# Designing a minibinder against a DUF4440 protein

The target is a DUF4440 domain-containing protein from Actinomycetes.

Target sequence: MPDRHSDEQHILSLEDLRYEAVLSSDFDAFAELCHEELVYAHSNGERDDLRGYVDKCRQGVYVYHRIDHPVDQVKILGDIALVLGEMQAELTIRGTRTELDNSALAVWIRVGTSWKLLAYQPTPKPVKAALGQRGPTASAGSTP

Starting binder: MSEEERDAFVYILSLRARMLFRRVERNPEDESAEPIRELAQVIEMAAEALENGDEESKERIMERLQRVFRRFRKFKNGRRLLRVVQSILENFLQ

Predicted starting complex, target first:
Amino acid sequence: MPDRHSDEQHILSLEDLRYEAVLSSDFDAFAELCHEELVYAHSNGERDDLRGYVDKCRQGVYVYHRIDHPVDQVKILGDIALVLGEMQAELTIRGTRTELDNSALAVWIRVGTSWKLLAYQPTPKPVKAALGQRGPTASAGSTP
Amino acid sequence: MSEEERDAFVYILSLRARMLFRRVERNPEDESAEPIRELAQVIEMAAEALENGDEESKERIMERLQRVFRRFRKFKNGRRLLRVVQSILENFLQ
């Protein structure tokens, strides 16, 4: 009896499609997937509505080259779905190549028999120091 | 499958097909344009078959998907499209 499983698969497909839309510069598809009240947040703290984000993308302000968006969890609560995951991207912002490594919250709202993207909030993850060893510890040796 | 589940899959398939057709339109000289167009056509057929309860077309759709699958193996960007094909197989044939 996996009714929630069906909604979850639907949401996962929609999440993949919205990222594919921006990767392929299909901004009509992106807009179709969004609720008219969309709030699209950026890692720098700015927020766009749907028109603002799409206009920026069409103008080349954001150009996505690669997006990896693994999903950690989908939570469905009535007409609201929360997608908890990662957004790891290579993109050009106003002509400058950059990389993103964000945790991400996407909020979808049920409209009719489908869902629309209502909100997106990334949170930058700190760059992990690959050599986070600090000189003070001689006890870096293992214990059995 | 419930009517709501069927409508959801029909919409997903239809949108994927429309996006793939637009991708071909934007990049008509790409070496992968022809197989992407075929994938879009097959997805569109699958959406129509699912919407209409047409079990008779299922075998033909599968055959065309398998041909497209083999063609994408040679393309640099084929891996993502192969995942699309696999997803359709898993969800459409349930």
């Amino acid at each position: 009896m996996p009714d929630r499983h069906s909604d979850e698969q639907h949401i996962l497909s929609l999440e993949d499609l919205r990222y594919e839309a921006v990767l392929s510069s299909d901004f009509d598809a992106f807009a179709e997937l969004c609720h008219e009240e969309l709030v699209y947040a950026h890692s720098n703290g700015e927020r766009d509505d749907l028109r603002g984000y799409v206009d920026k993308c069409r103008q080349g302000v954001y150009v996505y080259h690669r997006i990896d968006h693994p999903v950690d969890q989908v939570k469905i609560l009535g007409d609201i779905a929360l997608v908890l995951g990662e957004m790891q991207a290579e993109l050009t912002i106003r002509g400058t190549r950059t990389e993103l490594d964000n945790s991400a919250l996407a909020v979808w709202i049920r409209v009719g028999t489908s869902w629309k993207l209502l909100a997106y909030q990334p949170t930058p993850k700190p760059v992990k120091a690959a050599l986070g060893q600090r000189g003070p510890t001689a006890s870096a040796g293992s214990t059995p | 499958m419930s009517e709501e589940e069927r409508d959801a899959f029909v919409y997903i398939l239809s949108l994927r097909a429309r996006m793939l057709f637009r991708r071909v339109e934007r990049n008509p000289e790409d070496e992968s344009a022809e197989p992407i167009r075929e994938l879009a056509q097959v997805i569109e057929m699958a959406a129509e078959a699912l919407e209409n309860g047409d079990e008779e077309s299922k075998e033909r759709i599968m055959e065309r998907l398998q041909r497209v699958f083999r063609r994408f193996r040679k393309f640099k960007n084929g891996r993502r499209l192969l995942r699309v094909v696999q997803s359709i197989l898993e969800n459409f044939l349930q």

All structures and effects described here are predictions from a model, and none has been checked by experiment.

## Helix 1 and the target's acidic residues

What does R23M, on helix 1 of the binder, do to the starting design, our first reference?

Result: Predicted binding is essentially unchanged. Binder R23 forms a salt bridge with target E20, whereas the uncharged methionine only grazes target E20 and S24. Binder R16 and R80 also lose their salt bridges to target D16, so these charge pairs appear dispensable. The reference stays.

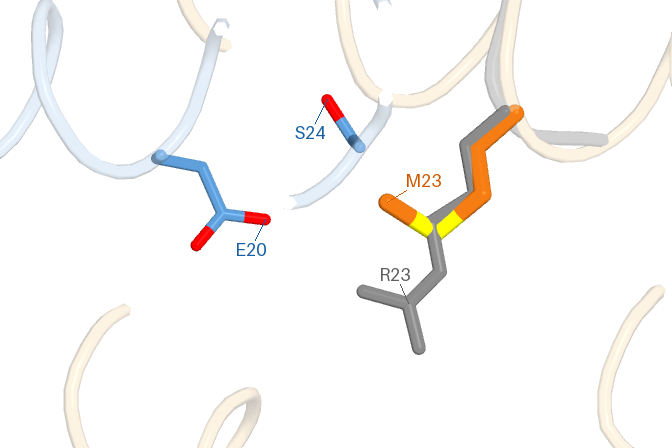
R23M beside target E20 and S24, with the old side chain gray, the new one orange and target residues blue. In every panel, a dashed line is a polar contact in that particular model; the text counts only contacts that most of the models share.

How does E5A fare, near the beginning of the same helix?

Result: It is expected neither to help nor to hurt. Alanine gives up the glutamate's hydrogen bond and packing with target S6, but also removes a negative charge near target D3, while binder F9 gains packing on target H10. These effects may cancel, and the substitution is not kept.

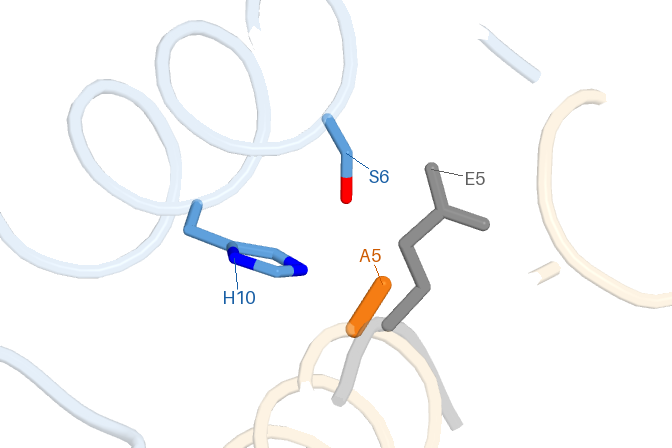
E5A with target S6 and H10.

What happens when I12F and R26K are made together on helix 1?

Result: The variant is a poorer predicted binder and is dropped. Binder I12 nestles against target H10, S13, L14 and L17, but phenylalanine keeps only S13 and L17. Lysine preserves the arginine's hydrogen bond to the backbone of target S24 and also reaches that of S25. A rigid ring fitting badly at position 12 is a plausible cause, though neither substitution is tested alone.

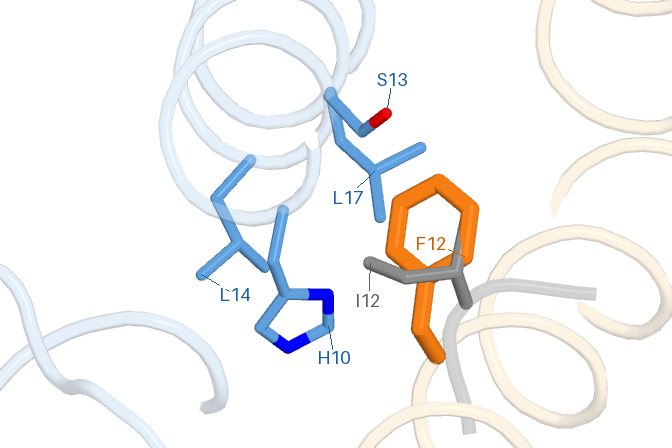
I12F among target H10, S13, L14 and L17.

What about R22I on helix 1, combined with R80L on helix 4?

Result: This is a large predicted loss, so the reference stands. Isoleucine still lies against target D26 but cannot form the salt bridge that binder R22 makes there. Leucine touches target D16 in place of binder R80's salt bridges to target D16 and E20. Farther away, binder E5 and A8 lose contact with target S6 and H10. This acidic surface probably needs some positive partners, but the blame cannot be divided between the substitutions.

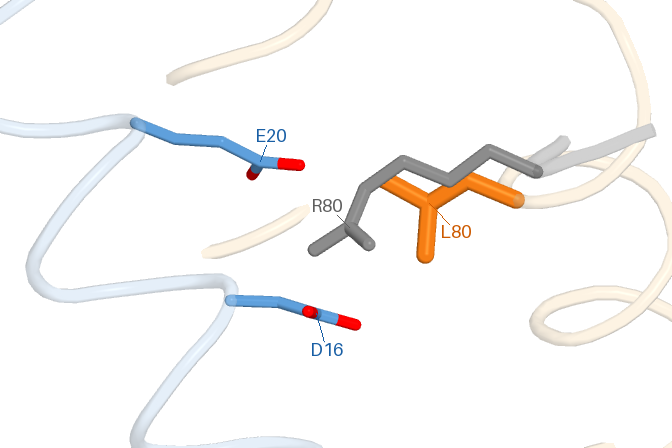
R80L with target D16 and E20, the old binder laid onto the new pose.

## Helix 1 along the target's first helix

How does the design respond to R16F, in the middle of helix 1?

Result: The variant is a better predicted binder and becomes the reference. Binder R16 pairs with target D16 and rests on target L17; phenylalanine forgoes the charge pair but keeps the leucine contact. Around it, binder L15 gains packing on target L17, binder V84 settles on target D16, and binder N77 hydrogen-bonds to the backbone of target H65, although binder R80 loses its bridge to D16. A nonpolar ring likely suits the leucine better than a charged group, which is costly to shield from water.

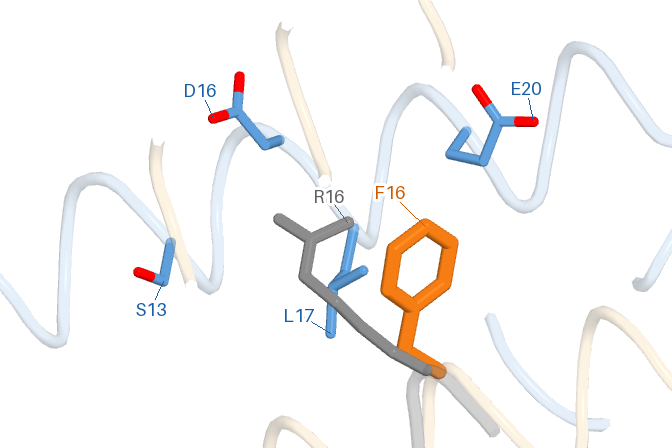
R16F with target S13, D16, L17 and E20.

With F16 in place, what do F9G and Y11F do?

Result: Expected affinity stays about level. Glycine removes the ring that lies on target H10. Without the tyrosine hydroxyl, position 11 loses its hydrogen bond to target E32 and only brushes that residue. Meanwhile, binder N91 gains a hydrogen bond to target S13. Opposing effects could be hidden within this pair, which is not carried forward.

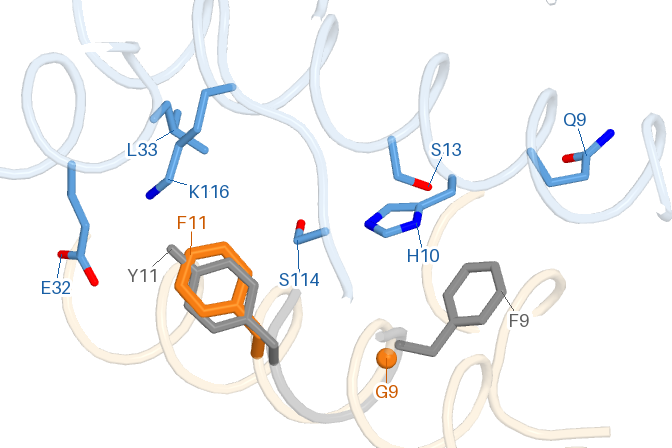
Y11F and F9G with target Q9, H10, S13, E32, L33, S114 and K116.

What follows from A8E, which puts a longer, charged side chain on helix 1?

Result: There is no appreciable predicted change. Glutamate keeps the alanine's packing on target H10 and adds hydrogen bonds to target S114 and the backbone of W115, while binder N77 loses its bond to target H65. The new bonds may do little more than replace bonds to water. The reference keeps A8.

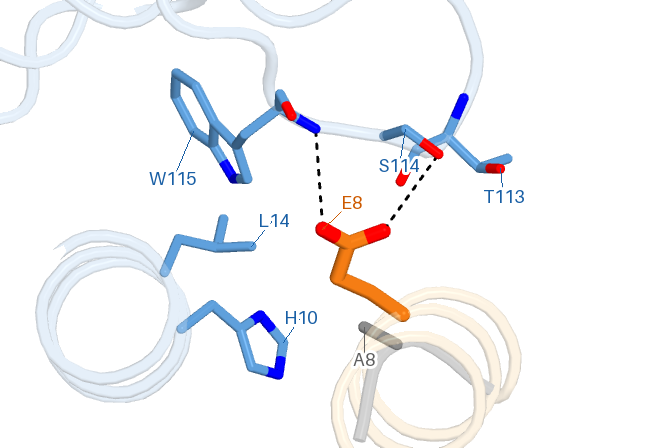
A8E with target H10, L14, T113, S114 and W115.

What is the effect of R18Y on helix 1 together with V84H on helix 4?

Result: The pair is expected to reduce affinity sharply and is discarded. In the reference, binder R18 forms a salt bridge with target E32, and binder V84 sits against target D16. Tyrosine cannot supply that charge, and histidine is bulkier and more polar than valine. The variant has no reliably modelled placement on the target, so its contacts cannot tell us which substitution matters.

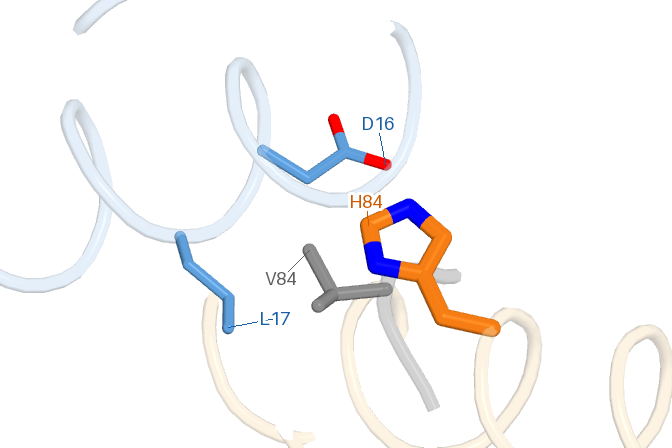
V84H near target D16 and L17, the variant laid onto the earlier design's pose.

Does E5A behave differently now that the binder carries F16?

Result: Again, predicted binding hardly moves. The glutamate's contacts with target S6 give way to a hydrogen bond from the binder's backbone to target H10. The side chain seems to contribute little overall, and the reference is unchanged.

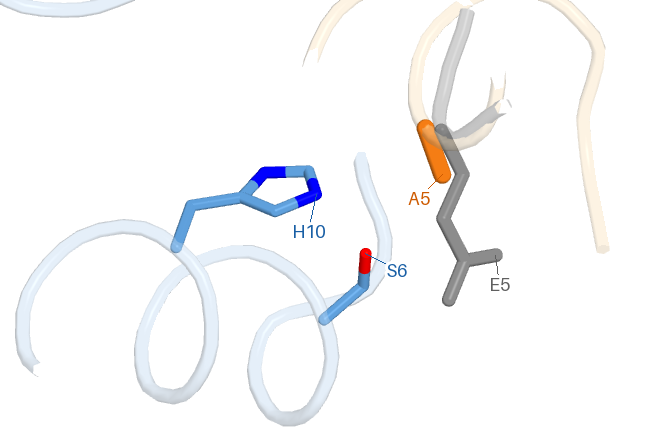
E5A beside target S6 and H10.

And what of the neighboring substitution, E4A?

Result: The variant is a comparable predicted binder. Binder E4 has no persistent target contact in this reference, and alanine merely skims target T113. Binder N77's bond to target H65 disappears without evident cost. E4 is retained.

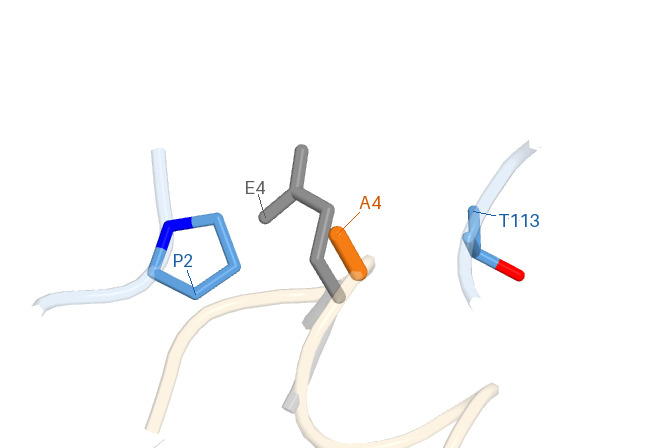
E4A with target P2 and T113.

## Helix 4 and its surroundings

What happens when R80E reverses a charge on helix 4?

Result: The predicted loss is large, and the variant is rejected. In the reference, binder R80 forms a salt bridge with target E20, packs against target L23, and hydrogen-bonds to target H69 and the backbone of D16. Glutamate holds none of these contacts. It is shorter, cannot donate the same hydrogen bonds, and is probably repelled by the acidic patch. This single substitution shows that position 80 matters in the model, consistent with the earlier variant containing R80L.

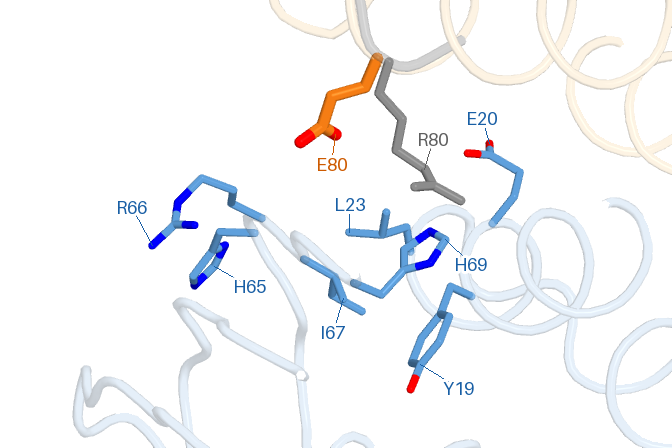
R80E with target Y19, E20, L23, H65, R66, I67 and H69.

How does F9G fare when its partner is R60E, on helix 3?

Result: The combination is expected to enhance affinity, and it becomes the reference. Position 9 loses its packing on target H10, and position 60 makes no lasting target contact as either arginine or glutamate. On helix 4, binder N91 gains hydrogen bonds to target S13 and the backbone of Q9.

The S13 bond also appears in the earlier F9G variant, so removing the ring may let helix 4 approach the target. That variant, which includes Y11F, brings no predicted gain, however, and R60E is never tried alone. The credit belongs to the pair.

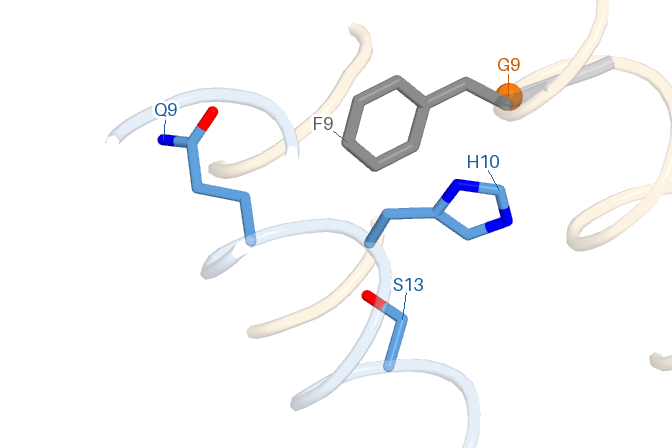
F9G with target Q9, H10 and S13.

What do A8S on helix 1 and F92Y on helix 4 do, each adding a hydroxyl?

Result: Together they are neutral for predicted binding. Serine rests on target H10 just as alanine does. Binder F92 only lightly touches target H10 and S13, whereas tyrosine hydrogen-bonds to H10. Another added polar contact thus brings no clear benefit, and neither substitution is kept.

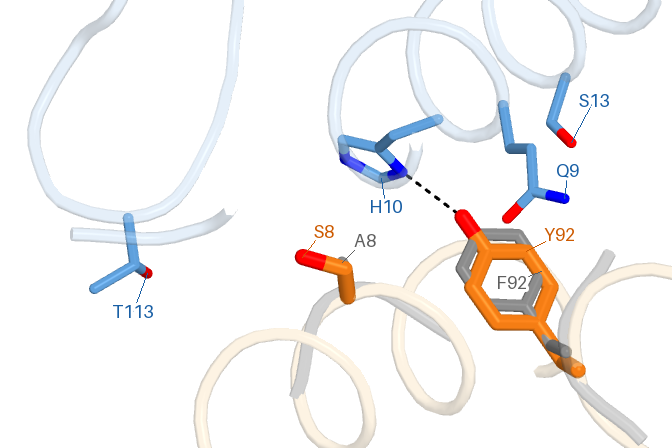
F92Y and A8S with target Q9, H10, S13 and T113.

What difference does V84I make, lengthening a helix 4 side chain by one carbon?

Result: Little difference in affinity is expected. Isoleucine sits on target D16 as valine does. Binder L81 gains packing on target E20, but binder I88 loses it on target S13 and L17, suggesting that the extra bulk just redistributes contact along the helix. V84 stays.

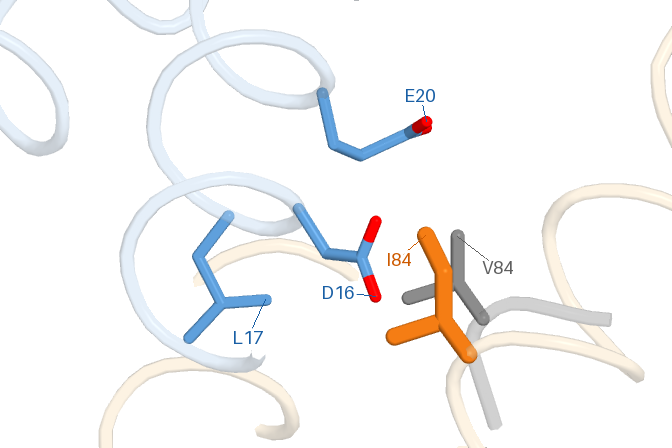
V84I with target D16, L17 and E20.

## The binder's N-terminal end and the middle of helix 1

What comes of combining E5A with K74D, in a binder loop?

Result: Neither a gain nor a loss is predicted. Alanine again sheds the hydrogen bond to target S6, along with the like charge near target D3. Position 74 stays out of regular contact with the target whichever charge it carries, which may explain the tolerance. The reference holds.

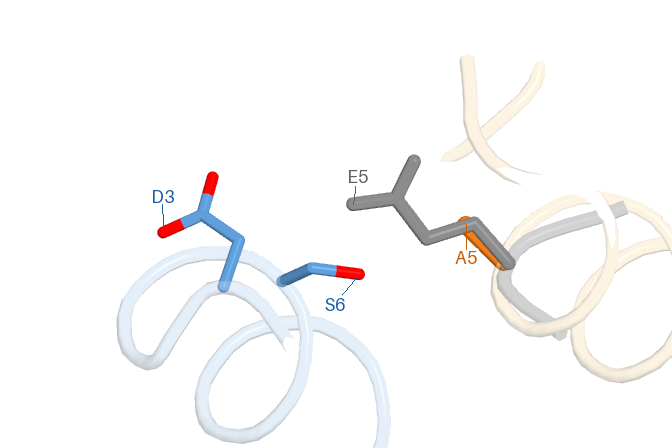
E5A with target D3 and S6.

How do E4A and D7E act together at the start of helix 1?

Result: The variant is on a par with the reference as a predicted binder. Alanine gives up the packing that binder E4 now makes on target P2. At binder position 7, the longer glutamate packs and hydrogen-bonds with target T113, which aspartate does not engage. This looks like an exchange of minor edge contacts, and it is not adopted.

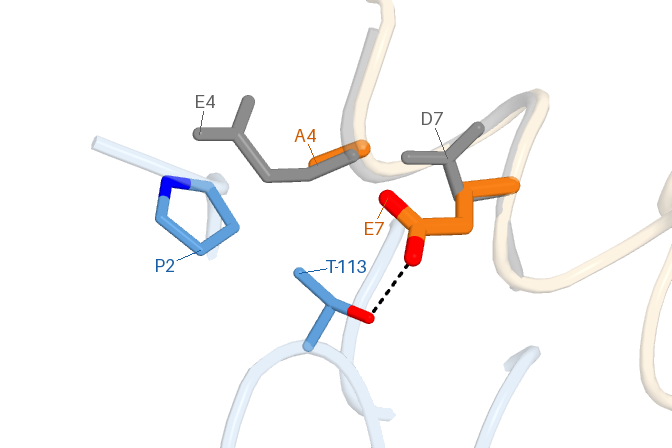
E4A and D7E with target P2 and T113.

What happens when E4R and M19R add positive charge to helix 1?

Result: The pair is expected to hurt binding badly, and the reference stays. Binder R4 leaves target P2 for a salt bridge with target D7, but comes near the like charge of target R110. Binder M19 lies across target E20, A21 and A29; arginine bridges to E20, bonds to the backbone of L17 and packs on L17 and A29, but loses A21. Binder L15 also comes off target L17, and binder Y11 loses its hydrogen bond to target E32.

Pushing a charge into the largely nonpolar patch under position 19 is a likely cause, although a contribution from E4R cannot be excluded.

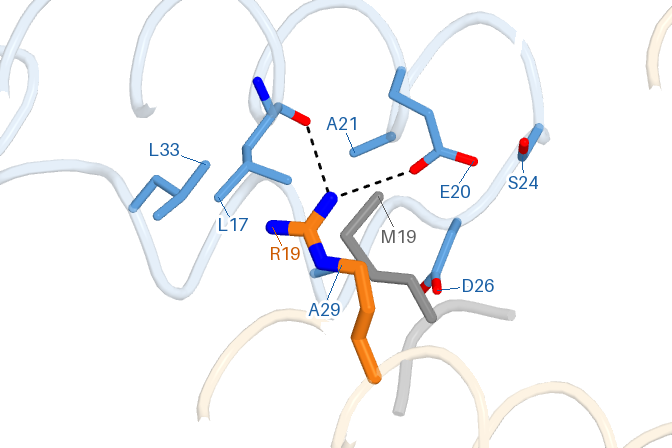
M19R with target L17, E20, A21, S24, D26, A29 and L33.

What does E4Q do, removing the charge while keeping the size?

Result: Predicted affinity is about the same, and E4 remains. Glutamine does not maintain the contact with target P2. As with E4A, losing it seems to cost little.

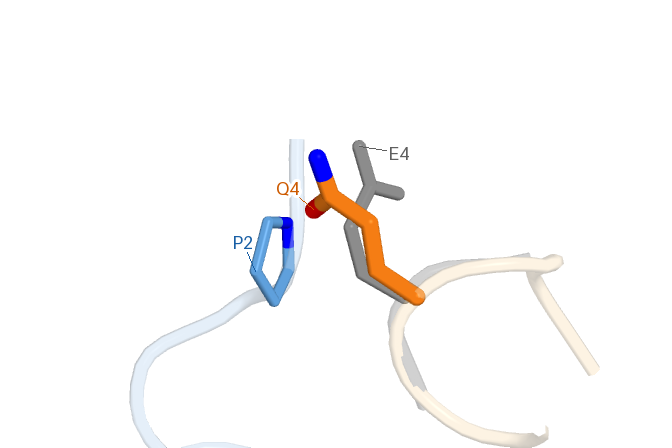
E4Q with target P2.

## What this target wants

The best design carries F9G, R16F and R60E. It is a better predicted binder than the starting design, and its interface is modelled with confidence.

Final binder: MSEEERDAGVYILSLFARMLFRRVERNPEDESAEPIRELAQVIEMAAEALENGDEESKEEIMERLQRVFRRFRKFKNGRRLLRVVQSILENFLQ

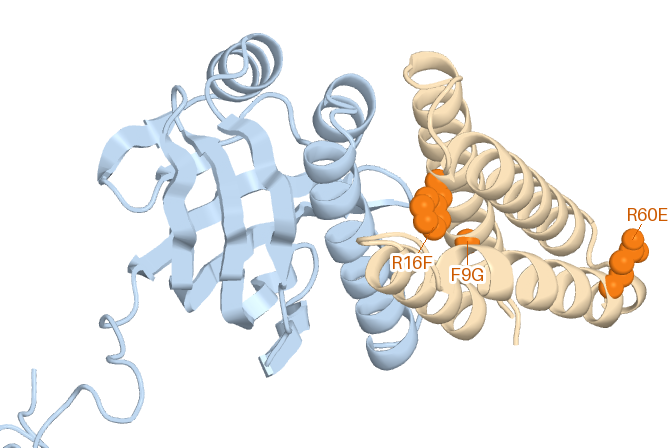
The final complex, with the target pale blue, the binder pale orange and the side chains that differ from the start as orange spheres.

The predictions favor a nonpolar center built on binder helix 1. Binder I12 fits against target H10, S13 and L14, binder L15 and F16 cover target L17, and binder M19 lies over target A21 and A29. Phenylalanine in place of arginine at position 16 is the only predicted gain traced to a single substitution.

Around that center, they favor arginines facing the target's acids. Binder R80, reaching target E20 and H69, has the clearest support. Binder R18 and R22, paired with target E32 and D26, are prudent to keep, though the evidence comes from double substitutions. On helix 4, binder V84 or I84 suits target D16, while binder I88 and N91 meet target S13. G9 and E60 are supported only as a pair.

Binder positions 4, 5, 8 and 23 tolerate some change, and extra hydrogen bonds at the edge bring no clear predicted gain. The predictions argue most directly against a negative charge at binder position 80 and, less certainly, against a charge at 19 or a ring at 12 or 84.